# Substitutions in a minibinder against a phage Cro-like repressor

The target was a phage Cro-like repressor from Lactobacillaceae.

Target sequence: MPKINLSFIKKRRQSLGLNQSEMAKRLGMSSKSNYSRYETGIYTFDSTHVPLLAAALKVSMDSLYTRKVSNLETLSNIPAQREEAVK

Starting binder sequence: MNLTLEEELRINQANLRYVKKHFASHPPKMYKAYLRYFRNEIKSLKKQLRVEYKATGRKPSPKFLLQ

This is the structural model for those sequences.
Amino acid sequence: MPKINLSFIKKRRQSLGLNQSEMAKRLGMSSKSNYSRYETGIYTFDSTHVPLLAAALKVSMDSLYTRKVSNLETLSNIPAQREEAVK
Amino acid sequence: MNLTLEEELRINQANLRYVKKHFASHPPKMYKAYLRYFRNEIKSLKKQLRVEYKATGRKPSPKFLLQ
Repeated sequence: MPKINLSFIKKRRQSLGLNQSEMAKRLGMSSKSNYSRYETGIYTFDSTHVPLLAAALKVSMDSLYTRKVSNLETLSNIPAQREEAVK
Repeated sequence: MNLTLEEELRINQANLRYVKKHFASHPPKMYKAYLRYFRNEIKSLKKQLRVEYKATGRKPSPKFLLQ
């Protein structure tokens, strides 16, 4: 079962200049604290959060998941991609 | 690095395909809402790209007008 990459979500949120309050608002959560529990792993994001995360972070839903066996890059993005189990 | 409009379009197209492939079995209201969101984003981005192309003379590199 694939896991949501919390580190990526945090880094992407920060690169867009979005704070946790704004993320809570976009995900329909009642508070910044509620969102923070998801981002820190105390709570687990479920499938209903995935499209909202992708929309808020302007990323593909595939990119939200941790992958142990990496696939070929499906999007043409920065040439200096991360080495995530390509081999 | 900031996304270009072309990159945003490709991301939203990928997300639309992902929704169709993996979320069709979810509650119909949620599924339709996801489809509508990404379809509207794609429509808006294609409109913006046509405006940007007209203003700059730059031609789109990918086939963004397909589908």

All structures and outcomes described here were computed rather than measured.

## 1. V19W

The first mutant enlarged V19, a residue in the binder's first helix that lay against target M61. V19W was predicted to bind more loosely than the running best, then the starting design. The mutant could not be placed reliably on the target, perhaps because an indole was too bulky for the space valine had filled.

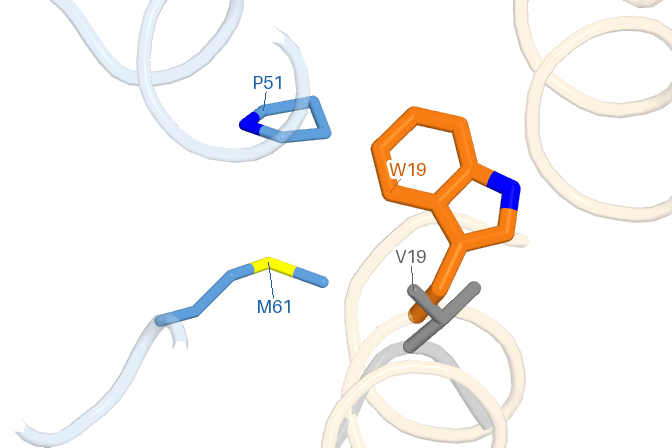
V19W beside target P51 and M61, with the old side chain gray, the new one orange and target residues blue. Each close-up shows one of several predicted models, with close polar atoms joined by dashes; the text follows the consensus of the predictions, so the two can differ.

## 2. F23D and Y34V

Binder F23, in the loop between the helices, and Y34, in the second helix, both rested on target P51. With F23D and Y34V in place, the binder was predicted to underperform the running best. No dependable complex emerged. Aromatic rings sit well against proline, so uncovering P51 was a plausible cause, though the two effects could not be separated.

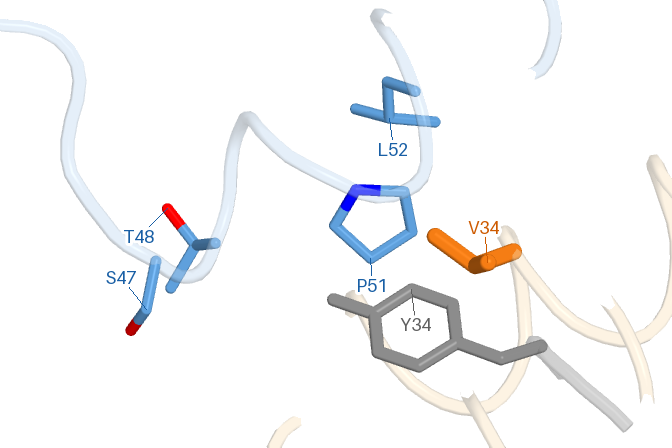
Y34V with target S47, T48, P51 and L52.

## 3. R10E and Y34F

Binder R10, in the first helix, had no consistent partner on the target, while Y34 touched target P51. Carrying R10E and Y34F, the binder was essentially unchanged in predicted binding, and neither was kept. F34 met target P51 and L52, and binder H26 gained a hydrogen bond to target S47. The tyrosine hydroxyl seemed dispensable, unless the charge reversal had masked its loss.

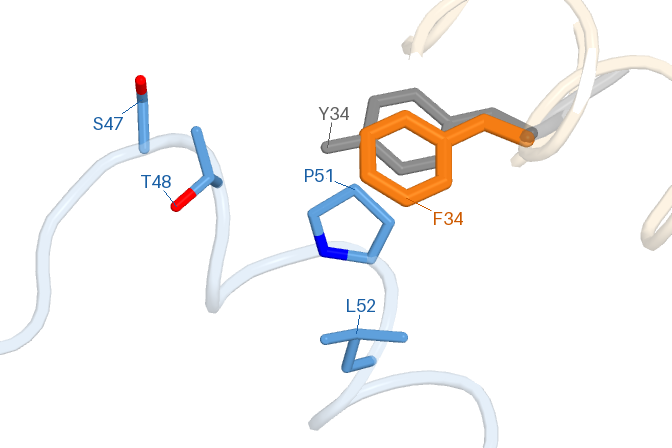
Y34F with target S47, T48, P51 and L52.

## 4. L3Q

L3, in the binder's N-terminal loop, leaned on target K58. When L3Q was introduced, modelled binding held steady, and leucine stayed. The glutamine only grazed target R12 and K58, suggesting that the original contact had contributed little.

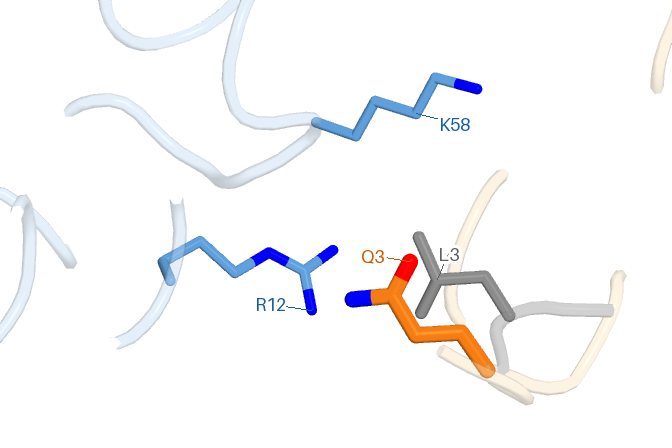
L3Q near target R12 and K58.

## 5. E8A and N15Y

In the binder's first helix, E8 formed a salt bridge with target K58. Binder N15 hydrogen-bonded to the backbone of target V59 and M61 and lay against S60 and M61. The mutant combining E8A and N15Y was predicted to be a far weaker binder than the running best. It had no trustworthy binding mode. Alanine could not form the salt bridge, and tyrosine was unlikely to reproduce the amide's hydrogen bonds, so either loss might have been responsible.

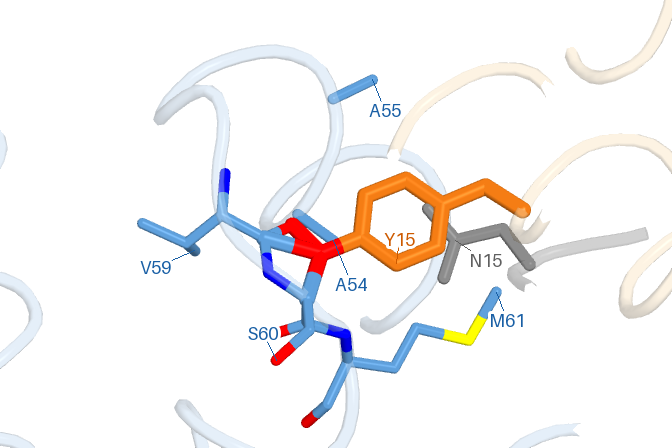
N15Y with target A54, A55, V59, S60 and M61.

## 6. Y34W

This substitution enlarged the ring of binder Y34, which sat on target P51. Y34W came out about level with the running best in predicted binding and was not adopted. Tryptophan reached target P51 and L52, and the binder shifted on the target. The site apparently accommodated a larger aromatic without profiting from it.

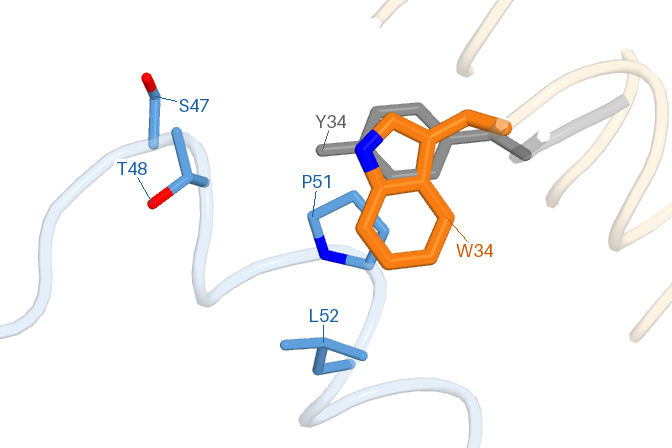
Y34W with target S47, T48, P51 and L52.

## 7. M1L

The binder's first residue, M1, made no persistent contact with the target. With M1L in place, the binder appeared in the models to match the running best, so methionine remained. Leucine lay against target R12, and its backbone hydrogen-bonded to that of target S15. These added contacts brought no evident benefit, possibly because a chain end is costly to hold still.

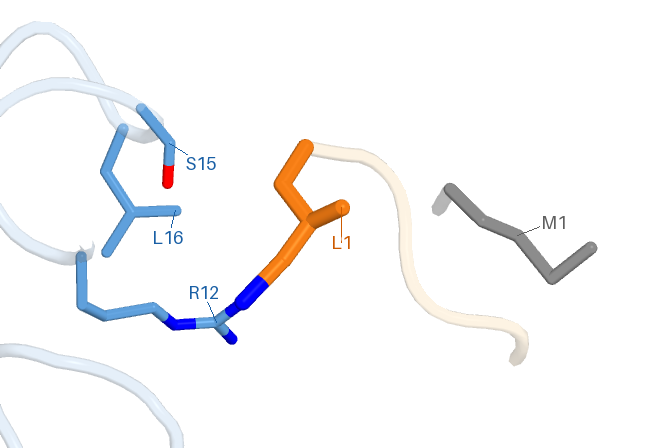
M1L near target R12, S15 and L16, with the old binder superimposed on the new pose.

## 8. F38N

F38, in the binder's second helix, touched both P51 and M61 of the target. Carrying F38N, the binder was impaired in predicted binding. Its position on the target became uncertain. A small polar amide was probably a poor replacement for a ring spanning two nonpolar side chains.

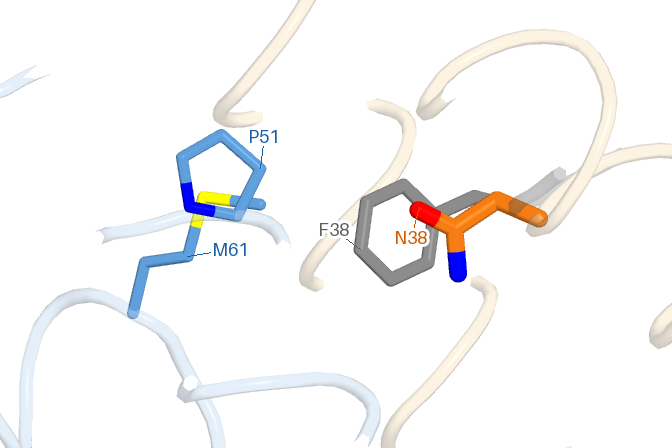
F38N beside target P51 and M61.

## 9. R10I

Binder R10, which lacked a stable target contact, was next changed alone. When R10I was introduced, computed binding stayed about the same, and arginine was retained. The binder moved somewhat, but isoleucine found no regular partner either, consistent with a position outside the interface.

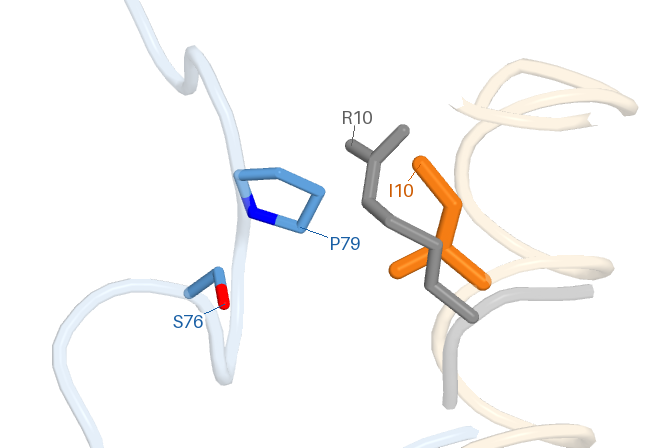
R10I with target S76 and P79.

## 10. L3Y and F38R

Binder L3 contacted target K58, and binder F38 covered target P51 and M61. As a variant of the running best, L3Y with F38R was a much weaker binder in the prediction. No convincing complex formed. A charge on that nonpolar patch was the likelier cause, since position 3 had tolerated glutamine, but L3Y was not tested alone.

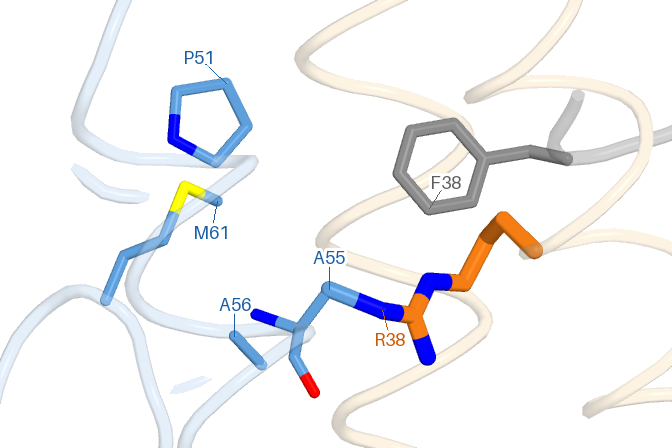
F38R with target P51, A55, A56 and M61.

## 11. E7H and F38K

E7, in the binder's first helix, had no lasting target contact, whereas F38 lay on target P51 and M61. E7H with F38K was predicted to bind far more loosely than the running best. The models did not settle on an interface. Lysine plausibly suffered, like arginine, from bringing charge to a nonpolar surface, although a contribution from E7H could not be excluded.

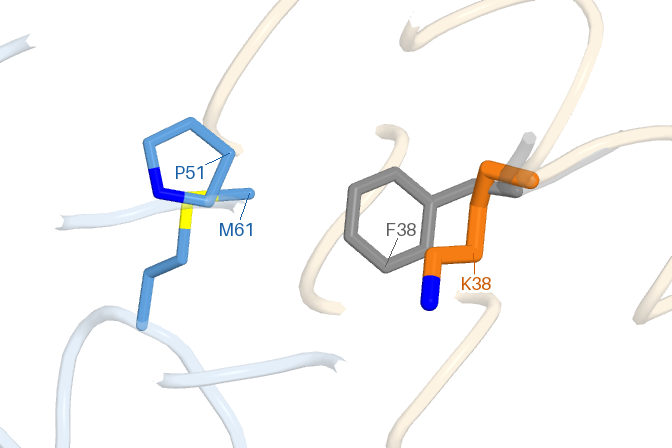
F38K beside target P51 and M61, with the mutant superimposed on the earlier design's pose.

## 12. F38L

This mutant put leucine where binder F38 met target P51 and M61. With F38L in place, the binder was expected to underperform the running best. It too lacked a reliable placement. Hydrophobicity alone seemed insufficient here, and the reach or flat face of the ring probably mattered.

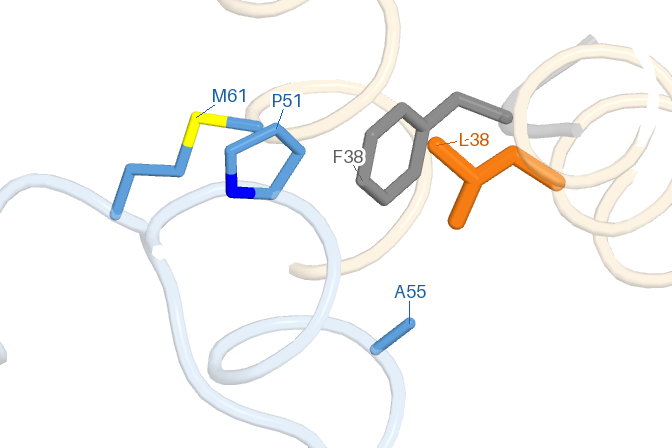
F38L with target P51, A55 and M61.

## 13. F23Y

This substitution added a hydroxyl to binder F23, the loop residue resting on target P51. Carrying F23Y, the binder improved in predicted binding and became the running best. Y23 kept the P51 contact, lay against target S47 and hydrogen-bonded to its backbone. Binder H26 also gained a hydrogen bond to S47. Because that H26 bond had appeared in the third mutant without a net gain, the tyrosine's own contacts were the likelier explanation.

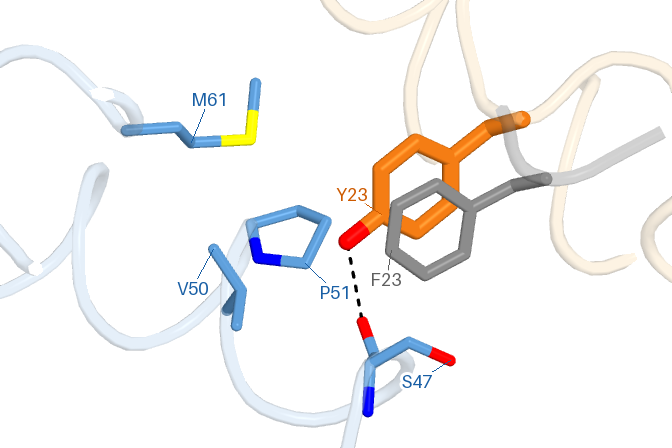
F23Y with target S47, V50, P51 and M61.

## 14. N15V

In the design now carrying Y23, binder N15 still bonded to the backbone of target V59 and M61 and touched S60 and M61. When N15V was introduced, predicted binding declined sharply. No credible arrangement of the two chains remained. Valine's side chain cannot hydrogen-bond, so this single substitution pointed to the asparagine amide as an anchor.

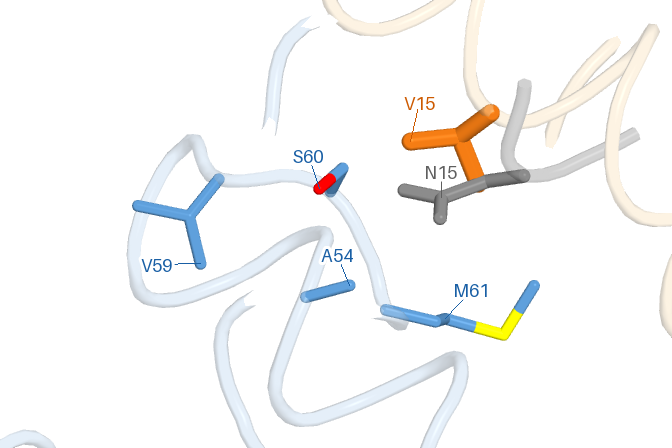
N15V with target A54, V59, S60 and M61.

## 15. Y34F and Y37M

In the running best, binder Y34 touched target P51 and hydrogen-bonded to the backbone of target T48. Binder Y37, a turn further along the second helix, rested on target A55. The mutant with Y34F and Y37M was predicted to be a far stronger binder, and both substitutions were carried forward.

F34 gave up the hydrogen bond but lay against target T48, P51 and L52, while M37 spread across P51, L52 and A55. Elsewhere, binder L3 and E8 picked up packing against target K58, and binder V19 against target M61. Flexible methionine may have fitted this nonpolar surface better than tyrosine. Y34F had been neutral alongside R10E, but in a different background, so the gain could be assigned only to the pair.

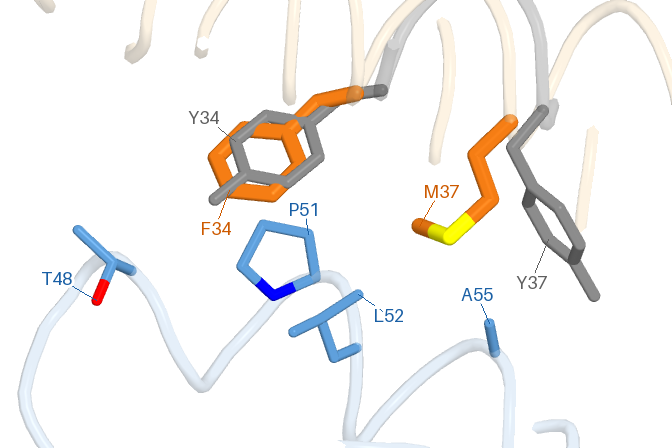
Y34F and Y37M with target T48, P51, L52 and A55.

## 16. F34D and F38M

Binder F34 now covered target T48, P51 and L52, and binder F38 covered target P51, A55 and M61. F34D with F38M was computed to bind far more loosely than the running best. The complex was too uncertain to show new contacts. Both rings had been taken off P51 and a carboxylate put in one's place, and any of these changes could have contributed.

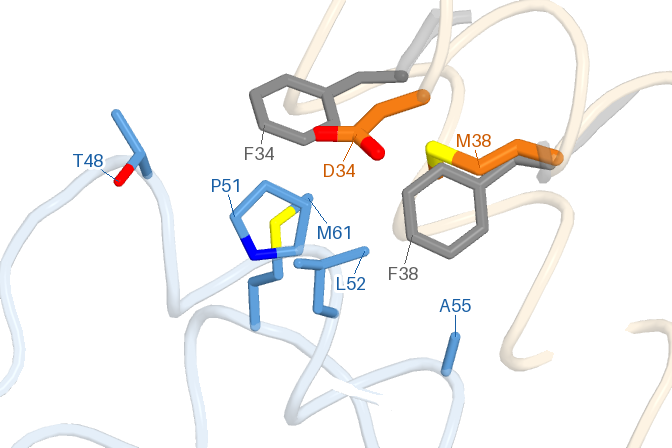
F34D and F38M with target T48, P51, L52, A55 and M61, the mutant superimposed on the earlier design's pose.

## 17. N15T

Threonine next replaced binder N15, the hydrogen-bonding partner of the target backbone at V59 and M61. With N15T in place, the binder fell far short of the running best in predicted binding. It had no well-defined position on the target. Polarity alone was apparently not enough: like valine and tyrosine, threonine probably could not present a donor and an acceptor with the amide's geometry.

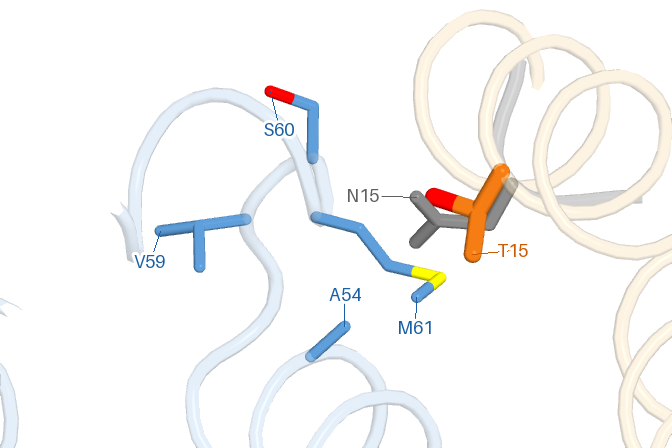
N15T with target A54, V59, S60 and M61.

## 18. M1S

In the running best, binder M1 had come to lie against target L16. Carrying M1S, the binder improved in predicted binding, and the substitution was kept. Serine only brushed target R12 and S15, so the contacts did not explain the gain.

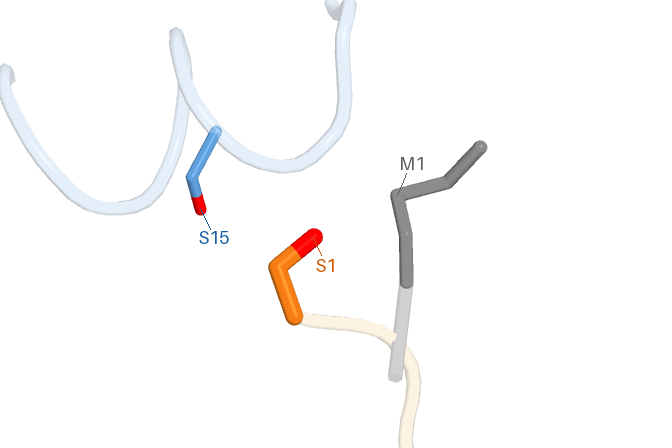
M1S near target S15, with the old binder superimposed on the new pose.

## The best design and what the predictions favored

The best design carried M1S, F23Y, Y34F and Y37M. Its interface was modelled with confidence, and it was predicted to bind far better than the starting design.

Final binder sequence: SNLTLEEELRINQANLRYVKKHYASHPPKMYKAFLRMFRNEIKSLKKQLRVEYKATGRKPSPKFLLQ

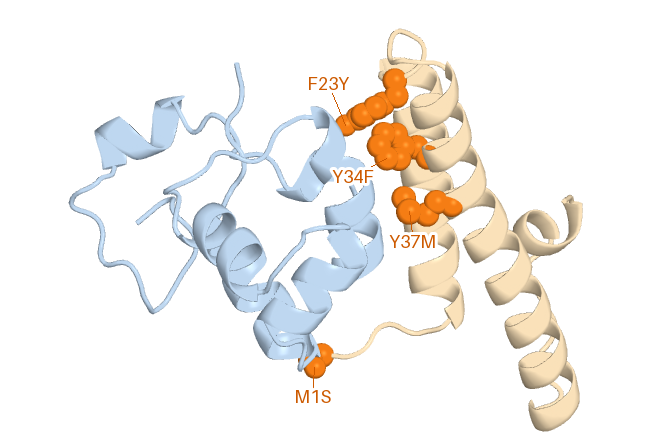
The whole final complex, with the target pale blue, the binder pale orange and the side chains that differ from the start as orange spheres.

The predictions favored nonpolar cover over target P51, L52, A55 and M61. That meant phenylalanine at binder position 38 and an aromatic at 34, with F34 and M37 the best pairing tried. Compact valine was preferred to tryptophan at 19. Binder I11, Y18 and M30 also lined the interface but were never varied.

They also favored hydrogen bonds to the target backbone flanking that patch, from binder N15 to V59 and M61 and from binder Y23 to S47. Binder E8 retained its salt bridge with target K58, though its value was never isolated. Binder positions 3 and 10 tolerated the single substitutions tried, and serine was preferred at position 1 for no clear structural reason.

The changes to avoid, by these predictions, were replacing binder N15, crowding position 19, exchanging F38 even for leucine, and putting charged or small polar side chains in place of the rings around target P51.